# Nanobody mutations against a HalOD1 output domain-containing protein

The target is a HalOD1 output domain-containing protein from Halomicroarcula marina.

Target sequence: MATEDADAELSLPHPISGSWSPVTSPTVTLVETIAEAIGRETEAMPPLADAIDPDALDALLSRRYGENGDGLSVSFNYDGLRVTLDTDGYLYVQSRTGTDG

Starting nanobody, numbered sequentially along the chain: QVQLVESGGGLVQAGGSLRLSCAASGRTLSGRGVAWFRQAPGKEREFVAAVHWNGRAHYADSVKGRFTISRDNAKNTVFLQMNSLKPEDTAVYYCAAAGLDFISPYDEYYKYWGQGTQVTVSS

This is the structural model for those sequences.
């Protein structure tokens, strides 16, 4: 019997780039994108709320002030992954730390 | 089941142009990242270009400035315009689609693959 948490921490062998749109939730899109990339069901994903307040993140990314549309980029750790979302509609995901290539 | 079919390959002189098409049956490309990869004999398959559903594109350094990827979502089709072709561009070109709207230069992230179209660039 394996005693390690073989399924406990998210990882990606290589980074991915995805997109989100203003008509969808960036946090929902993020979790769905990672789940699809790693081949896991969405309901088996670690709760995003353990990493960041999803409602606050959605609000931050969806808000545009009437001035110029200066970009905002938010990065955080989601389990074993490093995630970046930007107001240009991109999301970027890679494994946390340990640059090997 | 998703089926992708590439077309537009052929023989062209160095410096010439070709336009590849990737067509999907049904709604295969809707909301999906799409990429072109290529494989020359004896070499590993390599990334060429990818495009998000909204049309934003990414390119391998070796083709940047010469190739343009685009998509016509109404026709469920993705294109690769290849200009200033070199003998080193000779390969079988494959269209691939992800399960959702994400892209990567790594082929393991793409679920659906075409059979490929041969591009041969002669000097």
């Amino acid at each position: 019997m394996a005693t390690e948490d073989a399924d406990a921490e998210l990882s990606l062998p290589h980074p991915i780039s995805g997109s989100w749109s203003p008509v969808t939730s960036p946090t929902v899109t993020l979790v769905e994108t990672i789940a699809e990339a790693i081949g896991r069901e969405t309901e088996a994903m670690p709760p995003l709320a353990d990493a960041i307040d999803p409602d606050a993140l959605d609000a931050l990314l969806s808000r545009r002030y009437g001035e110029n549309g200066d970009g905002l980029s938010v990065s955080f750790n989601y389990d074993g992954l490093r995630v970046t979302l930007d107001t240009d509609g991109y999301l970027y995901v890679q494994s946390r730390t340990g640059t090997d290539g | 089941q998703v089926q992708l079919v590439e077309s537009g390959g052929g023989l062209v002189q160095a410096g010439g142009s070709l336009r590849l098409s990737c067509a999907a049956s049904g709604r295969t490309l809707s909301g999906r990242g799409v990429a072109w990869f290529r494989q020359a004999p004896g070499k590993e398959r390599e990334f060429v270009a990818a495009v998000h559903w909204n049309g934003r594109a990414h390119y391998a350094d070796s083709v940047k400035g010469r190739f343009t990827i685009s998509r016509d979502n109404a026709k469920n089709t993705v294109f690769l315009q290849m200009n200033s072709l070199k003998p080193e561009d000779t390969a079988v070109y494959y269209c691939a689609a992800a399960g959702l709207d994400f892209i990567s230069p790594y082929d393991e992230y793409y679920k659906y693959w075409g059979q490929g179209t041969q591009v041969t660039v002669s000097s």

Every structure, and every gain or loss in binding, is a computational estimate rather than a measurement.

## F102N

Is the F102N variant predicted to be a weaker or stronger partner for the target? Much weaker. In the binder's CDR3 loop, Phe102 rests against target Ile16 and the helix residues Thr33, Glu36 and Ala37. With asparagine, no reliable pose emerges, suggesting that this spot needs a large nonpolar group. The starting sequence remains the working design.

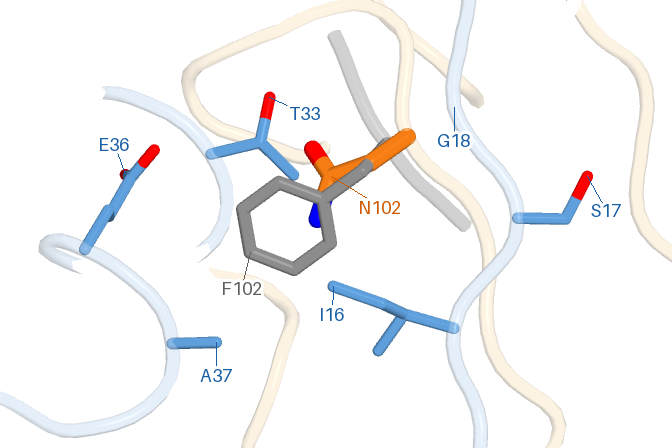
F102N near target Ile16, Thr33, Glu36 and Ala37, with the old side chain gray, the new one orange and target residues blue. Throughout, dashed lines are the polar contacts of just the one model drawn; the text counts only contacts that most of the models share.

## L100H

Would L100H likely compromise the binder's hold on the target? Yes, the modelled hold loosens. Leu100 in CDR3 lies against the target helix at Glu32 and Glu36, whereas histidine reaches only Glu36. Binder His52 and Asn54 pick up contacts with target Ser17 and Tyr90, but a flat, polar ring seems to suit this surface less well than leucine.

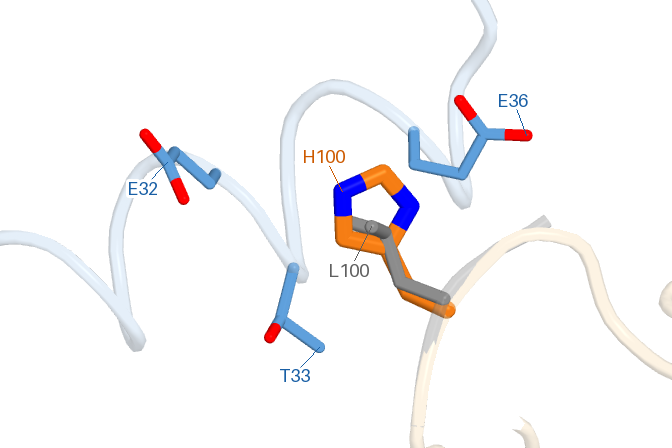
L100H beside target Glu32, Thr33 and Glu36.

## Y109M

Is Y109M expected to let the binder engage the target more strongly? Yes, far more strongly. Tyr109 in CDR3 touches target Leu12, Pro13, His14, Ile16 and Ala37 and hydrogen-bonds to the His14 backbone. Methionine keeps only the packing with Pro13, His14 and Ile16. Elsewhere, binder Glu108 gains contact with His14, and binder His52 leaves Tyr90.

The shrinking footprint does not explain the gain, though a flexible nonpolar chain may fit this loop more comfortably. Y109M joins the working design.

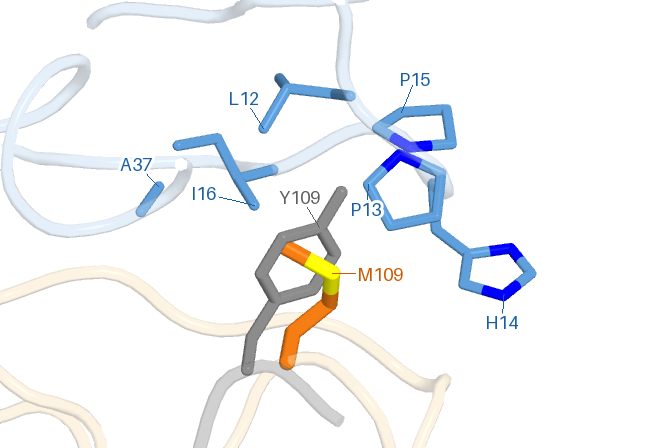
Y109M among target Leu12, Pro13, His14, Ile16 and Ala37.

## E108Y

Does E108Y make a weaker or stronger predicted partner? A much weaker one. Glu108 in CDR3 touches and hydrogen-bonds to target His14. Tyrosine still touches His14 but bonds to the Pro15 backbone instead, and the pose shifts. Binder His52 moves from target Gly18 to Trp20 and Ser21, while binder Arg56 and Leu100 lose Tyr90 and Glu36, respectively. The bulky ring may disturb how the whole nanobody sits.

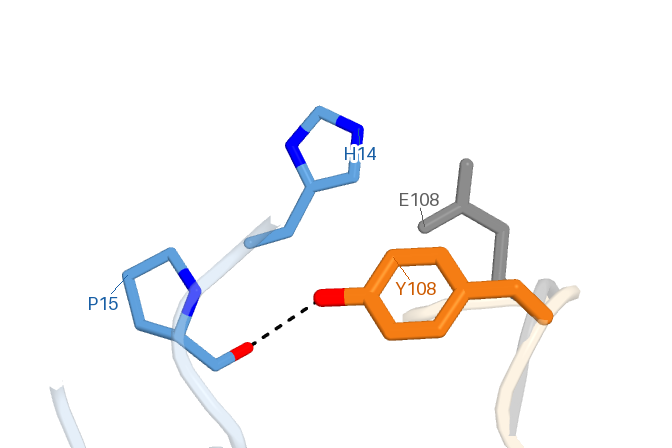
E108Y near target His14 and Pro15, with the old binder superimposed on the new pose.

## D101G

Would D101G likely compromise the binder's hold? Yes, severely, the prediction says. Asp101 in CDR3 pairs backbone to backbone with Ser19 on the target strand and forms a further hydrogen bond to it. Glycine only grazes Ser17, Gly18 and Ser19, and new contacts from binder His52, Trp53 and Tyr106 do not compensate. Aspartate probably helps hold the loop in a shape that can pair.

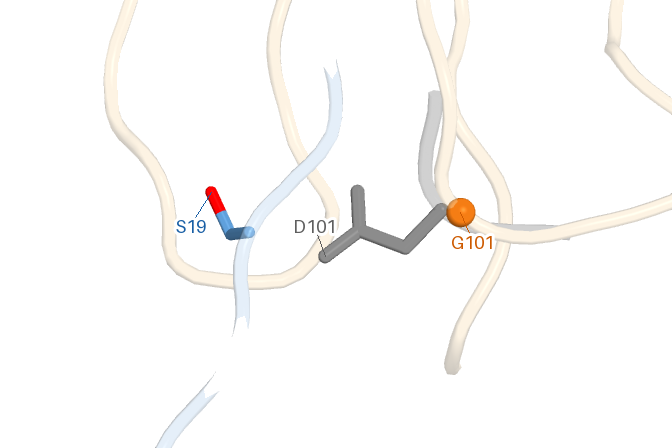
D101G next to target Ser19.

## L100M

Will L100M strengthen engagement in the model? No, it weakens it. Methionine preserves Leu100's contacts with target Glu32 and Glu36 and adds Thr33, so lost contacts cannot be the explanation. Since histidine also falls short, leucine's compact, branched shape may be what matters.

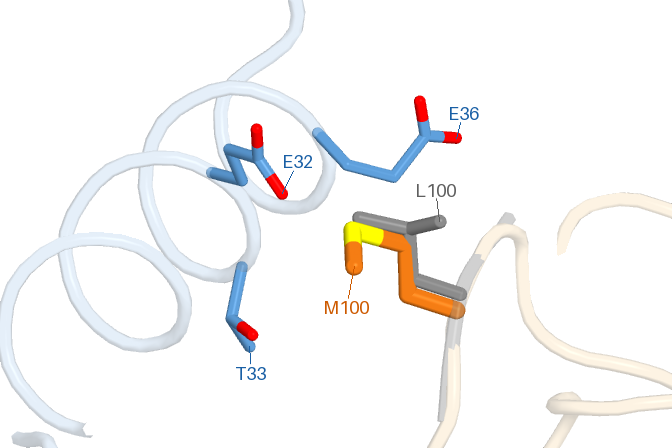
L100M beside target Glu32, Thr33 and Glu36.

## H52F

Is the H52F variant a weaker or stronger partner? Stronger, by prediction. In the working design, His52 in CDR2 touches only target Gly18. Phenylalanine spreads across Ser17, Gly18, Ser19 and Tyr90. Glycine leaves the strand's face exposed, which plausibly suits a broad nonpolar ring. The working design now carries Y109M+H52F.

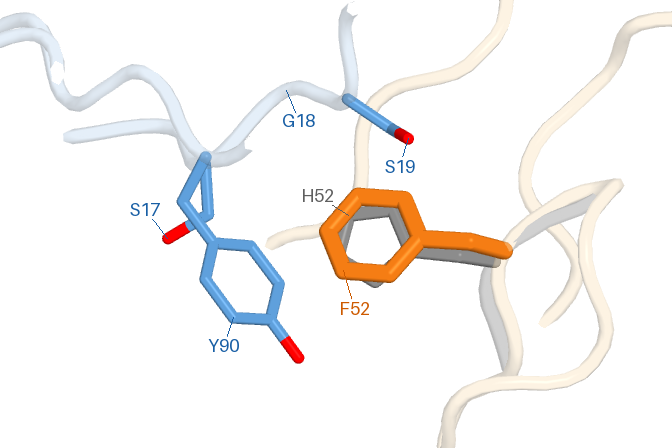
H52F with target Ser17, Gly18, Ser19 and Tyr90.

## Y106Q

Would Y106Q be expected to compromise the hold? Yes, it is predicted to slacken. Tyr106 in CDR3 leans on target His14 and Pro15, while glutamine retains only His14. Aromatic rings often stack well on proline, so losing that contact may account for the drop.

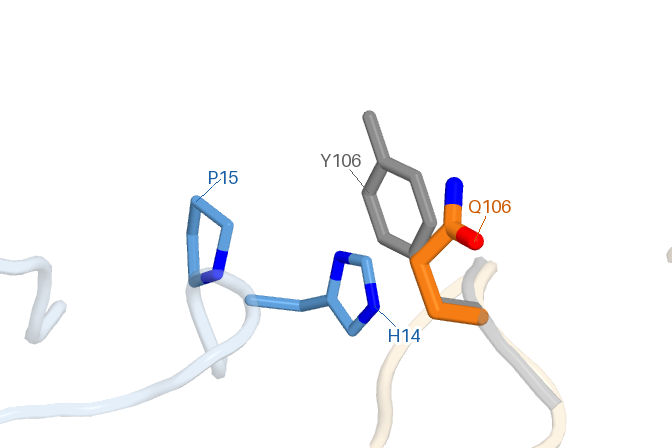
Y106Q near target His14 and Pro15.

## F52K

Will F52K let the binder engage more strongly? No, the computed engagement is far weaker. Lysine hydrogen-bonds to target Ser17 and the Gly18 backbone and still touches Gly18, but gives up phenylalanine's contacts with Ser19 and Tyr90. Binder Arg56 also loses Tyr90, and binder Met109 loses Ile16. Nonpolar coverage seems to be worth more here than added hydrogen bonds.

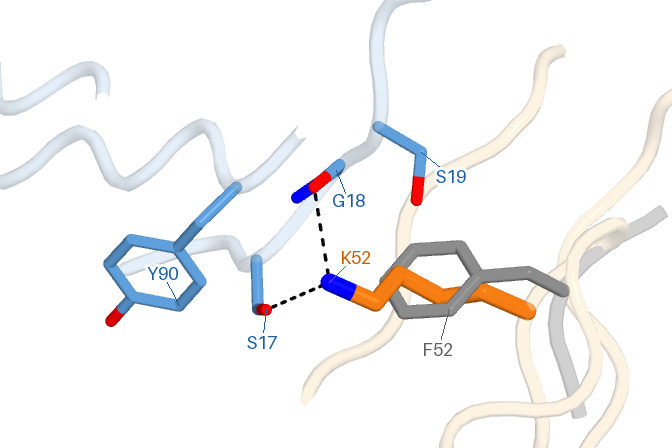
F52K with target Ser17, Gly18, Ser19 and Tyr90.

## I103S

Is I103S modelled as a weaker or stronger partner? Much weaker. Ile103 in CDR3 makes a backbone-to-backbone hydrogen bond with target Ser17, and the serine variant finds no dependable pose. Serine has the same backbone groups, so the side chain presumably matters indirectly, perhaps by favoring an extended conformation.

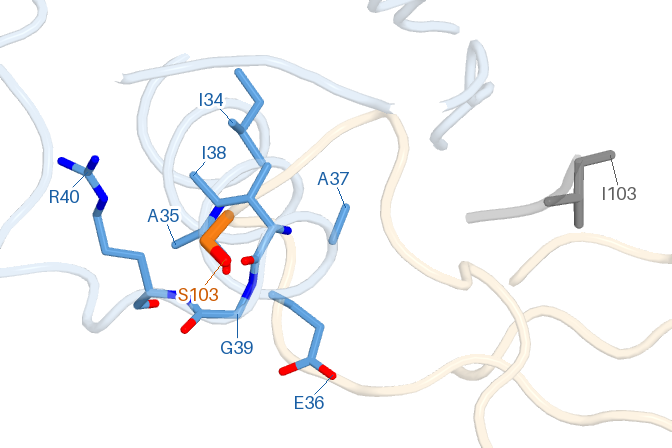
The I103S variant superimposed on the earlier design's pose, with target residues Ile34 through Arg40 drawn.

## D101L

Would D101L likely compromise the hold? Yes, the predicted loss is large. Asp101's backbone bond to target Ser19 disappears, and leucine only brushes Ser17, Gly18, Ser19, Thr29 and Thr33. Leucine is close to aspartate in size, which suggests that the polar carboxylate matters more than bulk.

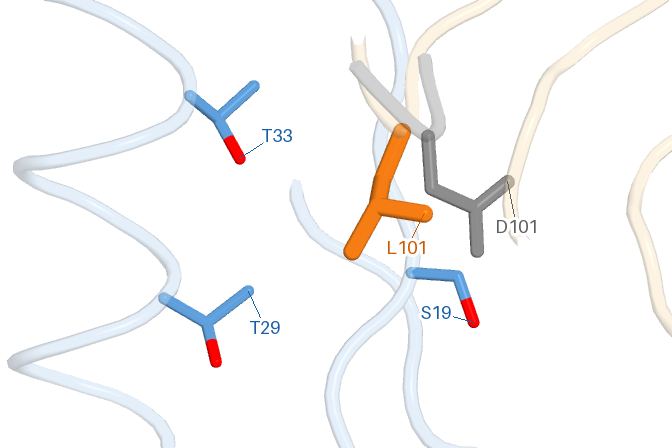
D101L near target Ser19, Thr29 and Thr33.

## F102N on the Y109M+H52F background

Will F102N strengthen predicted engagement in this setting? No, it weakens it greatly. Phe102 here spans target Ile16, Thr33 and Ala37, but asparagine reaches only Ile16. Binder Asp101 gains contacts with Ser19, while binder Ser104 loses its bond to the Pro15 backbone and Met109 leaves Pro13. The ring appears both to bridge strand and helix and to steady the surrounding loop.

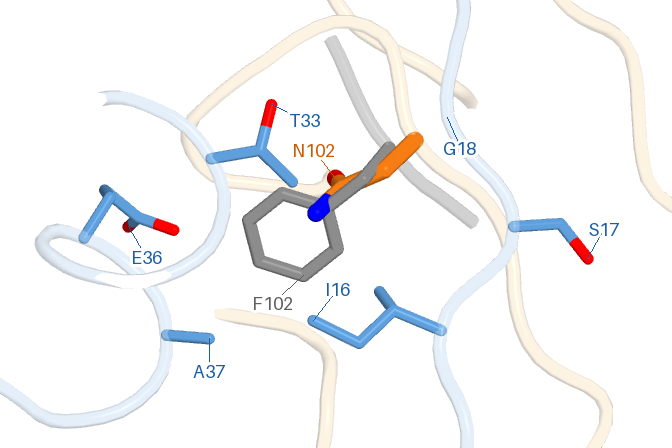
F102N among target Ile16, Ser17, Gly18, Thr33, Glu36 and Ala37.

## S104I

Is the S104I variant a weaker or stronger partner? Far weaker, according to the model. Ser104 in CDR3 hydrogen-bonds to the backbone of target Pro15, and with isoleucine the binder's placement becomes uncertain. Isoleucine has no hydroxyl to offer, and its bulk may crowd this close approach.

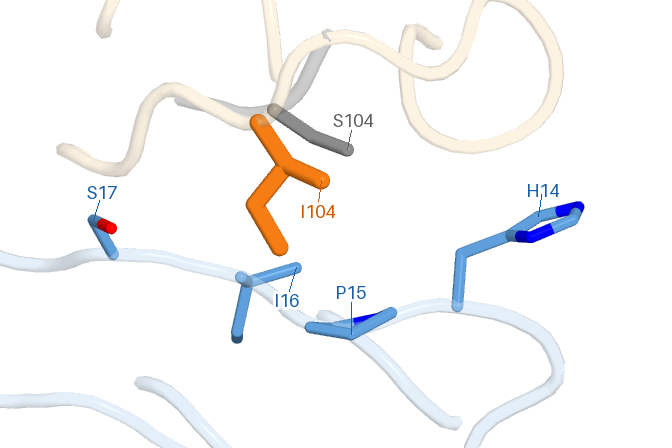
The S104I variant superimposed on the earlier design's pose, near target His14, Pro15, Ile16 and Ser17.

## I103A

Would I103A likely compromise the hold? Yes, the computed hold is much weaker. Alanine keeps Ile103's backbone bond to target Ser17, so the contacts do not explain the loss. Together with the serine variant, this hints that a large, branched side chain supports the loop's shape.

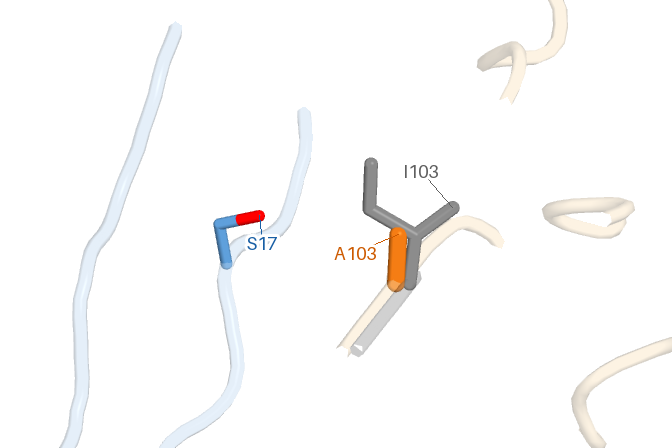
I103A next to target Ser17.

## D101G on the Y109M+H52F background

Will D101G let this binder engage more strongly? No, far less strongly in the prediction. Asp101's backbone bond to target Ser19 is lost, and glycine makes no lasting contact with the target. Binder Asn54 bonds to Ser19 instead, but apparently cannot replace the pairing along CDR3.

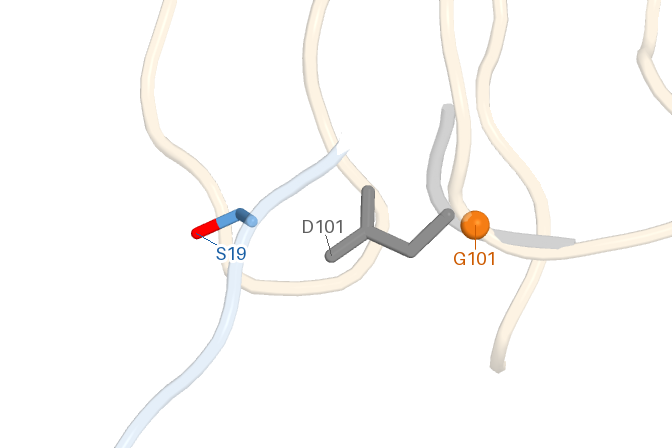
D101G next to target Ser19.

## F102T

Is F102T predicted to make a weaker or stronger partner? A much weaker one. Threonine sits against target Ser17 and Gly18, abandoning phenylalanine's contacts with Ile16, Thr33 and Ala37. Binder Ser104 loses its bond to Pro15, and binder Met109 loses Pro13 and Ile16. Like asparagine, threonine seems too small and polar to bridge strand and helix.

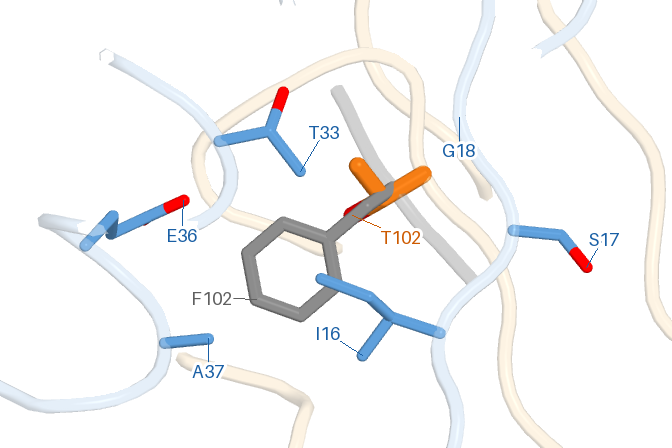
F102T among target Ile16, Ser17, Gly18, Thr33, Glu36 and Ala37.

## What this target wants from a binder

The best design is Y109M+H52F, with a confidently modelled interface and far stronger predicted binding than the start.

Final sequence: QVQLVESGGGLVQAGGSLRLSCAASGRTLSGRGVAWFRQAPGKEREFVAAVFWNGRAHYADSVKGRFTISRDNAKNTVFLQMNSLKPEDTAVYYCAAAGLDFISPYDEMYKYWGQGTQVTVSS

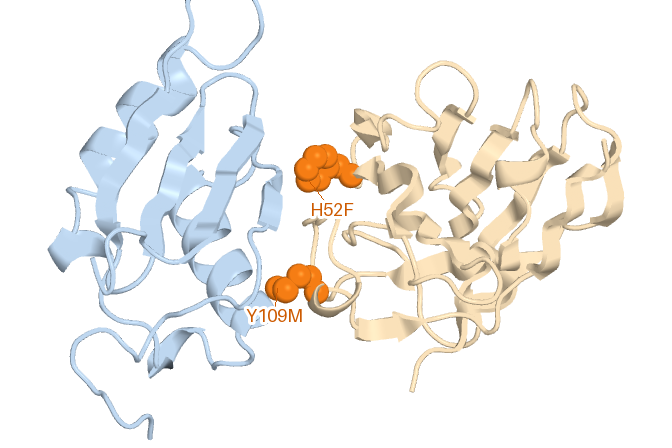
The whole final complex, with the target pale blue, the binder pale orange and side chains that differ from the start as orange spheres.

The predictions favor a CDR3 that runs along the target's strand, with binder Asp101 and Ile103 bonding through their backbones to Ser19 and Ser17. Between them, Phe102 supplies a large nonpolar ring against target Ile16, Thr33 and Ala37, and the small, polar Ser104 follows, bonding to the Pro15 backbone. Every replacement tried in this stretch carries a large predicted cost.

At the target's Pro13–Ile16 segment, the models prefer aromatic Tyr106, acidic Glu108 and flexible, nonpolar Met109 on the binder. They favor branched Leu100 against the helix, and Phe52 over Gly18 and Tyr90. Binder Arg56 touches target Tyr90 and binder Lys111 forms a salt bridge with Glu36, though neither is tested by mutation.

The predictions argue against small side chains at binder positions 102 and 103, glycine or leucine at 101, added bulk at 104 or 108, and lysine at 52. They also caution against chasing contacts for their own sake: Met100 touches more of the target and fares worse, while Met109 touches less and fares far better.